# Nanobody design against a winged helix-turn-helix protein

The target was a winged helix-turn-helix DNA-binding domain protein from unclassified Caudoviricetes.

Target sequence: MYSIQRLASMLTGGDVVAGCYYKILKAVHDGNLRDYDLNIDIYCNALSYLERCHAIKMLDSDDWAITDFGKDVVTRAENMK

Starting nanobody, numbered sequentially along the chain: QVQLVESGGGLVQPRGSLRLSCAASGFNIGVLRMSWYRQAPGKEREMVSTISMSGSTINYSDSVKGRFTISRDNAKNTVYLHMNSLKPEDTAVYYCNARAGRNSPWGQGTQVTVSS

In silico complex, binder last:
């Protein structure tokens, strides 16, 4: 299990793929999970990764929601910008 | 690479049955809502059925409700369409696709022909 700081640092550290994962986390946070710039494989990998890290969760309504942990990661990541 | 491959189509008599498969490679369909579509000659592609990521929510178009059954096996990265009581109006090329993201691939489809 990642700490808030460790995950925020990984997602904002300048790696292109990690940056794509952060875009997906932010889209879930903002309630707007639409990103037509990402290939379907990167999109799916981001969702799987973020779920494994407990930053997002699947709802019964077939949507993704941010967790409290995920919210804290977004807050930390935005403060590091 | 990223690919969807539909299979299981063929020529069948009215009131017959077919089982279609859609195998995905290069991406995990387990995090996606998946749908079956069909396109008959001279018609627009139409949604036939959709299944949620977990399989818990399923919808059918009115034209196939009660006759077709969608299912998924996420461990095999595959979606199925069991078609029963087939009618000539079911004749079409059948495609599967995701309803998430904008760069979801289309496969070549699988032809279903219901003869009279």
């Amino acid at each position: 299990m990642y700490s808030i700081q460790r995950l925020a640092s990984m997602l904002t550290g300048g790696d292109v793929v990690a940056g794509c994962y952060y875009k997906i986390l932010k889209a879930v946070h903002d309630g707007n999970l639409r990103d037509y710039d990402l290939n379907i494989d990167i999109y799916c990998n981001a969702l799987s990764y973020l779920e494994r890290c407990h930053a997002i969760k699947m709802l019964d309504s077939d949507d993704w929601a941010i967790t409290d942990f995920g919210k804290d990661v977004v807050t930390r990541a935005e403060n590091m910008k | 690479q990223v690919q969807l491959v539909e299979s299981g189509g063929g020529l069948v008599q009215p009131r017959g049955s077919l089982r279609l498969s859609c195998a995905a490679s290069g991406f995990n369909i387990g995090v996606l809502r998946m749908s079956w579509y069909r396109q008959a000659p001279g018609k627009e592609r139409e949604m036939v059925s959709t299944i949620s990521m977990s399989g818990s929510t399923i919808n059918y178009s009115d034209s196939v409700k009660g006759r077709f059954t969608i299912s998924r096996d996420n461990a095999k990265n595959t979606v199925y369409l069991h078609m029963n009581s087939l009618k000539p109006e079911d004749t079409a090329v059948y495609y599967c696709n995701a309803r998430a993201g904008r760069n979801s691939p289309w496969g070549q489809g699988t032809q279903v022909t219901v003869s009279s």

All structures and binding outcomes here were computed, and none was measured.

## CDR1 and CDR2 at the target's helix and strands

The first variant carried V31->I in the nanobody's CDR1, where valine lay against target C44, L47 and W64. Predicted binding was reduced, so the starting design remained the running best. Isoleucine kept the same partners, and binder S56 gained a hydrogen bond to the backbone of target D60. These contacts did not explain the loss, though the extra carbon may have fitted awkwardly.

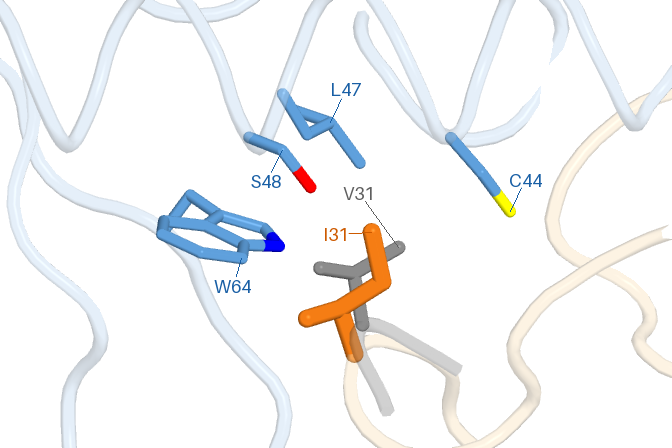
V31->I beside target C44, L47, S48 and W64, with the old side chain gray, the new one orange and target residues blue. Here and below, any dashes link polar atoms that lie close in one sampled model; the discussion ignores those that don't recur across predictions.

In CDR2, S52->A replaced a serine that touched target D62. Predicted binding was unchanged, and serine stayed. Alanine made the same contact, suggesting that the hydroxyl contributed little.

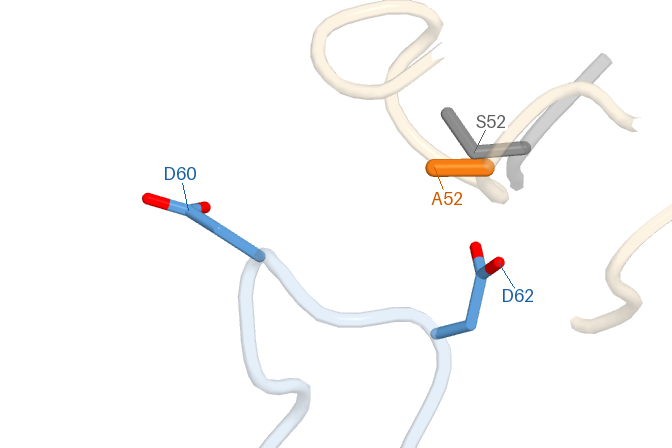
S52->A with target D60 and D62.

L32->Y altered a CDR1 leucine seated against target I40, Y43 and C44. The swap greatly reduced predicted binding and was dropped. The nanobody could not be placed reliably, perhaps because this helix face had no room for a rigid ring.

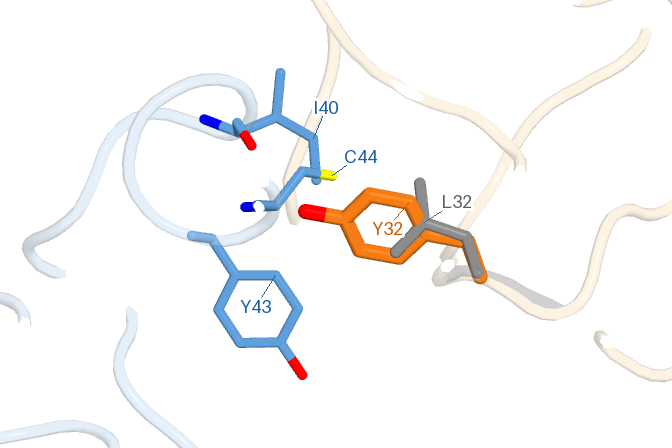
L32->Y laid onto the earlier design's pose, with target I40, Y43 and C44.

Also in CDR1, F27->H replaced a phenylalanine covering target I40, D41 and C44. Predicted binding was sharply reduced, and F27 was retained. No dependable binding arrangement emerged. The smaller, more polar histidine probably shielded I40 and C44 less well.

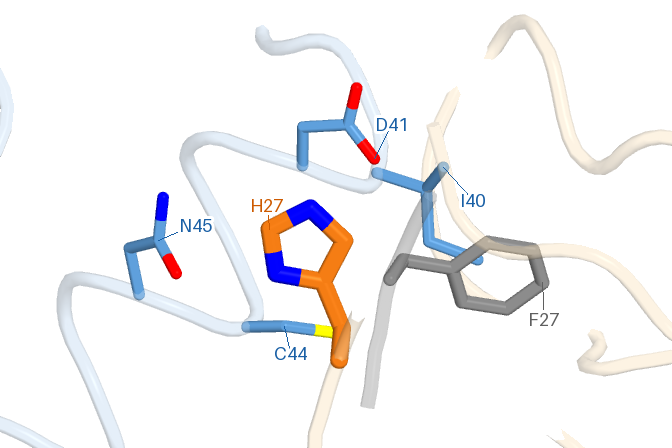
F27->H with target I40, D41, C44 and N45.

S52->R put a long, positive side chain in place of the serine against target D62. Predicted binding was unchanged, as was the running best. Arginine touched D62 and hydrogen-bonded to the backbone of target S61, but formed no salt bridge despite the nearby acid.

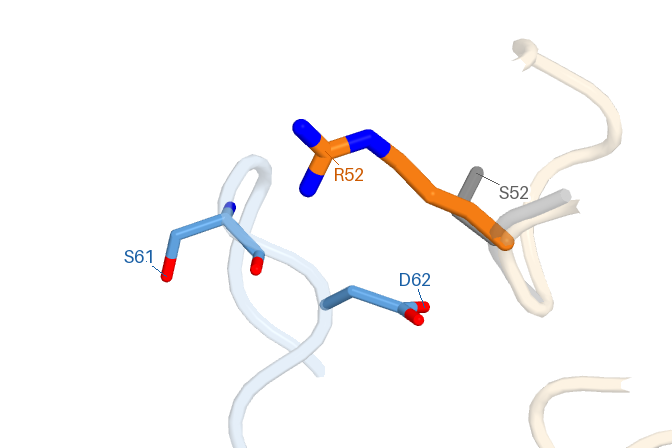
S52->R with target S61 and D62.

## The hydrophobic center and its rim

One variant combined N28->T, V31->H and G101->L. Binder N28 had brushed target C44 and S48, V31 had met target C44, L47 and W64, and G101 in CDR3 had no consistent partner. Predicted binding was reduced, and none of the swaps was kept. The complex was too uncertain to assign contacts. A polar ring at position 31 was a plausible cause, but its effect was not isolated.

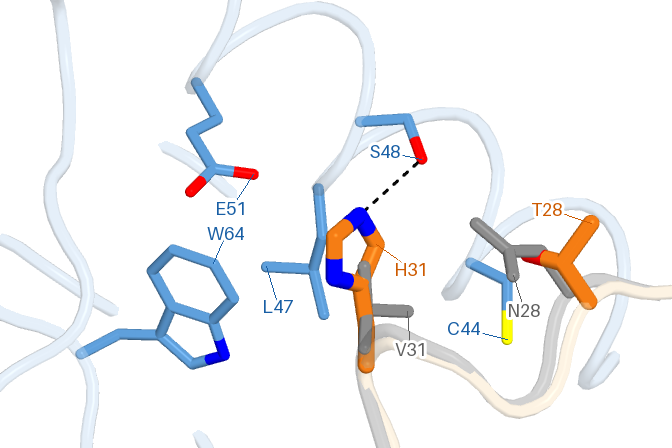
V31->H and N28->T with target C44, L47, S48, E51 and W64.

S56->K lengthened a CDR2 residue that only grazed target D60. It left predicted binding unchanged and was not adopted. Lysine formed a salt bridge with D60, but the cost of drawing both charges away from water may have offset their attraction.

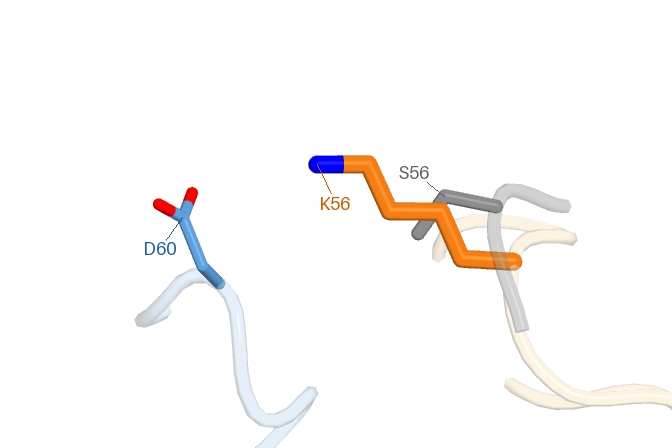
S56->K with target D60.

In CDR3, S104->Y replaced a serine in faint contact with target I40. With predicted binding unchanged, the running best stood. Tyrosine rested against I40 while binder A100 lost its contact with target Y43, so the gain and loss may have cancelled.

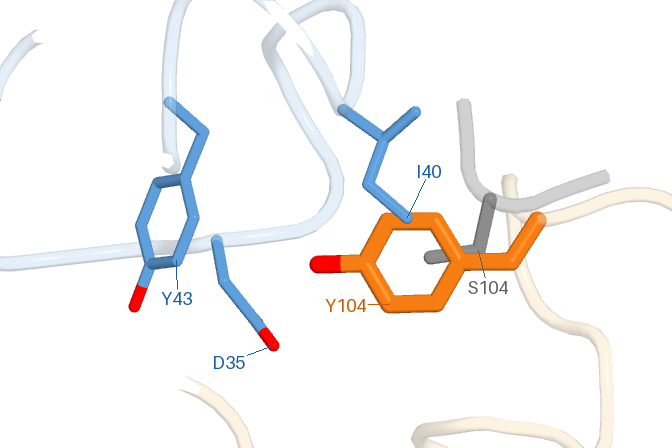
S104->Y with target D35, I40 and Y43.

V31->T exchanged a methyl for a hydroxyl on the valine facing target C44, L47 and W64. Predicted binding was reduced, and valine stayed. The variant's placement was uncertain. Because threonine has nearly the same shape as valine, the loss suggested that this site favored a nonpolar surface.

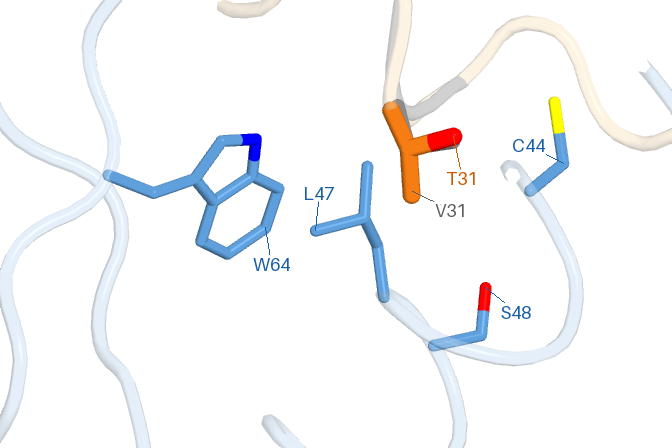
V31->T with target C44, L47, S48 and W64.

G30->P, L32->F and S104->G came together. Binder G30 and S104 had lightly touched target M58 and I40, respectively, while L32 had leaned on target I40, Y43 and C44. Predicted binding was greatly reduced, and the set was discarded. No trustworthy complex was obtained. A ring at position 32 was suspect, given L32->Y, although proline and glycine could also have disturbed the loop backbones.

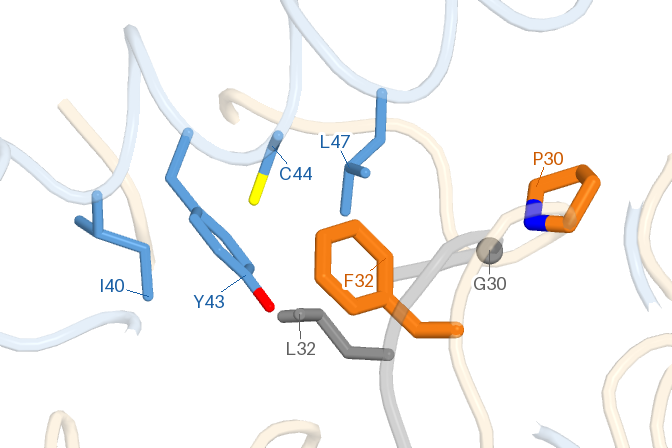
L32->F and G30->P with target I40, Y43, C44 and L47.

Another variant joined F27->V, N28->K and G101->I. Binder F27 had covered target I40, D41 and C44, N28 had skimmed target C44 and S48, and G101 had lacked a lasting contact. The combination strongly reduced predicted binding and was set aside. Its position on the target was unresolved. Valine may have been too short to replace the ring, but the other swaps could have contributed.

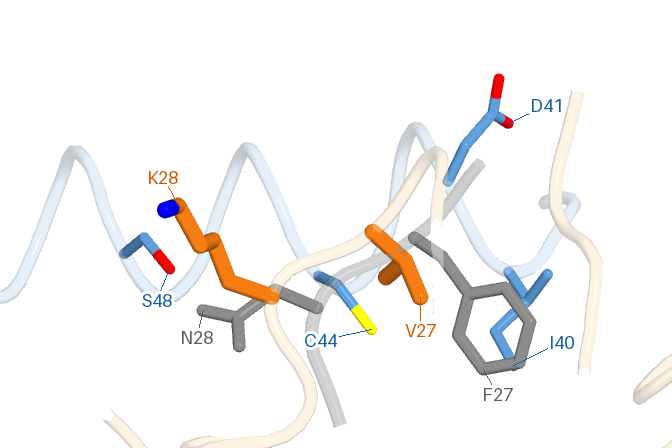
F27->V and N28->K with target I40, D41, C44 and S48.

S54->L changed a CDR2 serine that had no regular contact with the target. Predicted binding improved, and this variant became the running best. Leucine reached target M58, which binder M53 already touched, probably extending the buried hydrophobic surface along the strand.

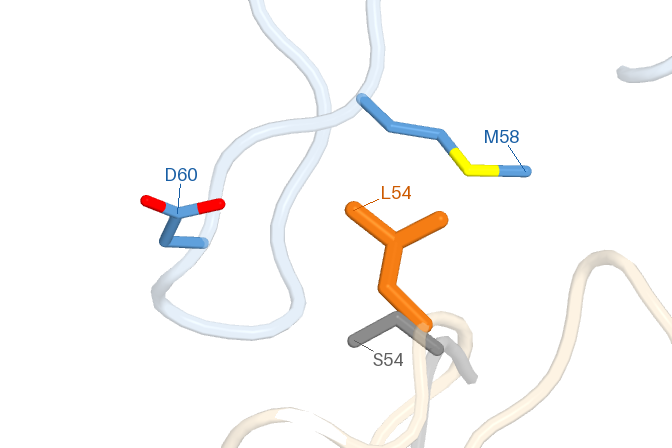
S54->L with target M58 and D60.

On that background, F27->Q removed the ring lying over target I40, D41 and C44. Predicted binding was greatly reduced, so phenylalanine remained. The variant could not be positioned with confidence. As with histidine, a polar side chain seemed a poor substitute for a broad hydrophobic face.

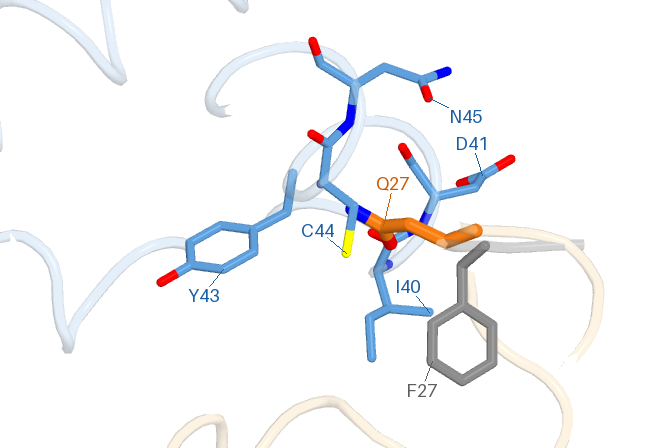
F27->Q laid onto the earlier design's pose, with target I40, D41, Y43, C44 and N45.

## The acidic flanks and neighboring positions

R102->V replaced a CDR3 arginine that lay against target D37 and formed a salt bridge with it. Predicted binding was unchanged, and arginine was kept. Valine only brushed target D35 and L38. Elsewhere, binder L54 gained a backbone hydrogen bond to target D62, and binder P105 lost contact with target I40. The salt bridge appeared dispensable, or its loss was compensated.

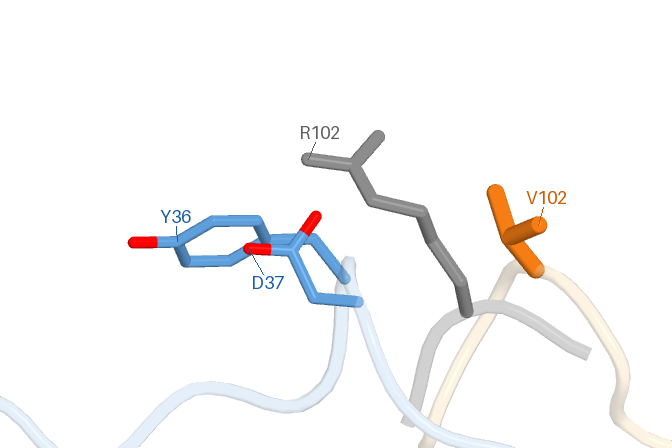
R102->V with target Y36 and D37.

S52->I introduced a branched side chain where serine touched target D62. Predicted binding was sharply reduced, and the swap was rejected. Isoleucine contacted target M58 and D62, but binder M53 lost its backbone hydrogen bond to D62 and binder V2 left target D41. Binder V31 and A100 picked up target S48 and I40, respectively, while binder R99 came near the like-charged target R34. Since alanine and arginine had been tolerated, branching close to the backbone, more than size, may have shifted the interface.

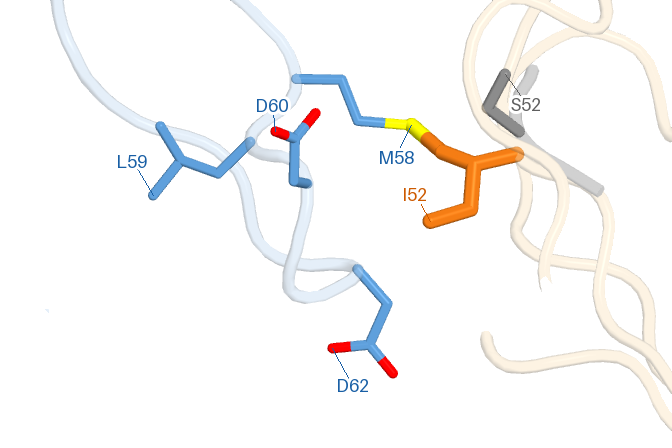
S52->I with target M58, L59, D60 and D62, the old binder laid onto the new pose.

In CDR1, G30->N added a side chain where glycine grazed target M58. The result was unchanged predicted binding, and the running best held. Asparagine made only marginal contact with target S48 and M58, apparently too little to help. Binder N28 lost a hydrogen bond to S48, and binder P105 parted from target I40.

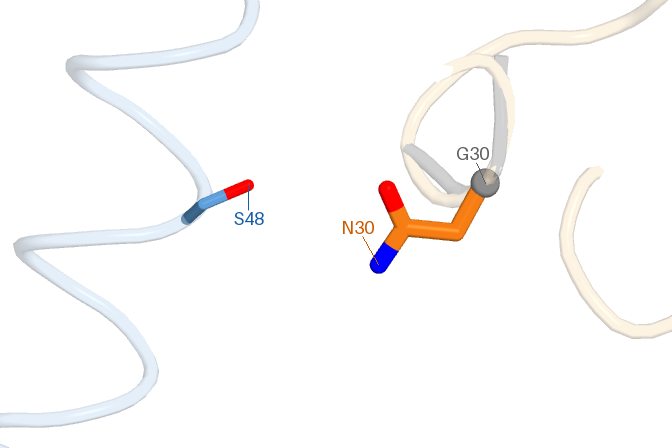
G30->N with target S48.

N28->S, G30->R and N103->R were made together. In the running best, binder N28 had hydrogen-bonded to target S48, G30 had grazed target M58, and N103 had hydrogen-bonded to target N39. Predicted binding improved, and all three swaps were carried forward. S28 only skimmed target C44, but R30 formed a salt bridge with target E51. R103 lay along target D37 and N39, forming a salt bridge with D37. Charge pairing on both flanks probably helped, though no single swap could be credited.

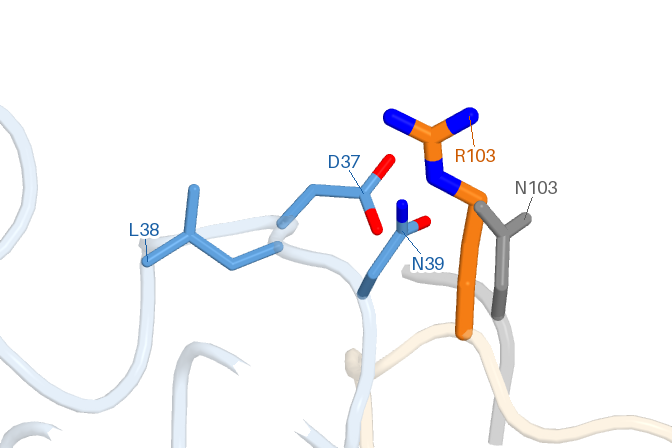
N103->R with target D37, L38 and N39.

T57->S trimmed a CDR2 threonine with no persistent target partner. Predicted binding was unchanged, and threonine stayed. Serine found no partner either, consistent with a position outside the interface.

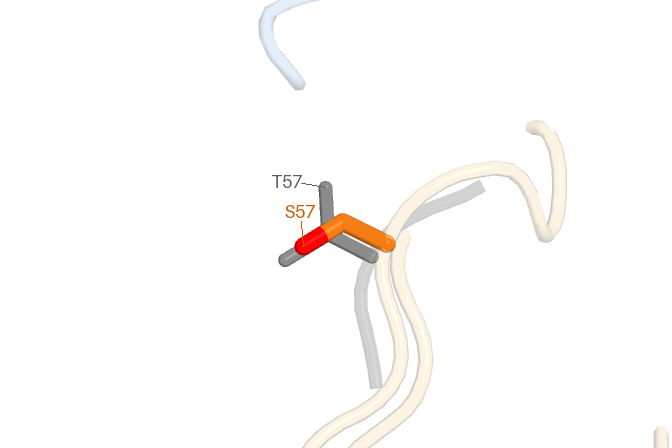
T57->S, with no target residue close enough to be drawn.

P105->M replaced a CDR3 proline that by then had no stable contact with the target. The swap improved predicted binding and entered the running best. Methionine settled against target I40. Binder R102 also gained backbone-to-backbone hydrogen bonds with target R34 and Y36, and rested against Y36. The benefit may have come both from covering I40 and from freeing the loop of proline's constraint.

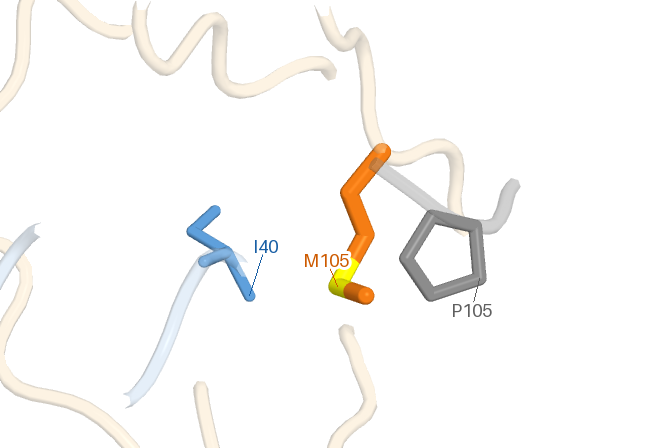
P105->M with target I40, the old binder laid onto the new pose.

## The whole interface

The best design carried N28->S, G30->R, S54->L, N103->R and P105->M. Its predicted binding was greatly improved over the start, and its interface was modelled with confidence.

Final nanobody: QVQLVESGGGLVQPRGSLRLSCAASGFSIRVLRMSWYRQAPGKEREMVSTISMLGSTINYSDSVKGRFTISRDNAKNTVYLHMNSLKPEDTAVYYCNARAGRRSMWGQGTQVTVSS

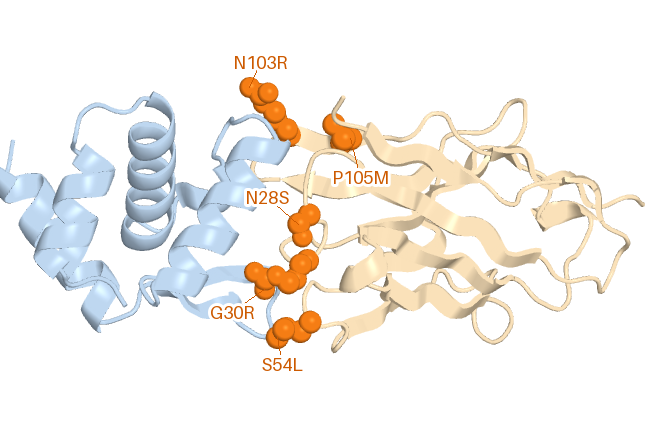
The final complex, with the target pale blue, the binder pale orange and side chains that differ from the start as orange spheres.

The predictions favored a closely fitted hydrophobic center: binder F27, V31 and L32 against the surface formed by target I40, Y43, C44, L47 and W64. Position 27 suited a nonpolar ring, 31 a small nonpolar side chain, and 32 an aliphatic one. Hydrophobic additions were favored at the margins, with L54 joining binder M53 on target M58, and binder M105 covering target I40.

On the flanks, the predictions favored binder R30 and R103 facing target E51 and D37, tested only as a set with S28. Charge alone was no guarantee, since adding a salt bridge at binder position 56 or removing one at 102 left predicted binding unchanged. The binder changes they disfavored were polar replacements for F27, extra bulk or polarity at 31, aromatic rings at 32 and isoleucine at 52.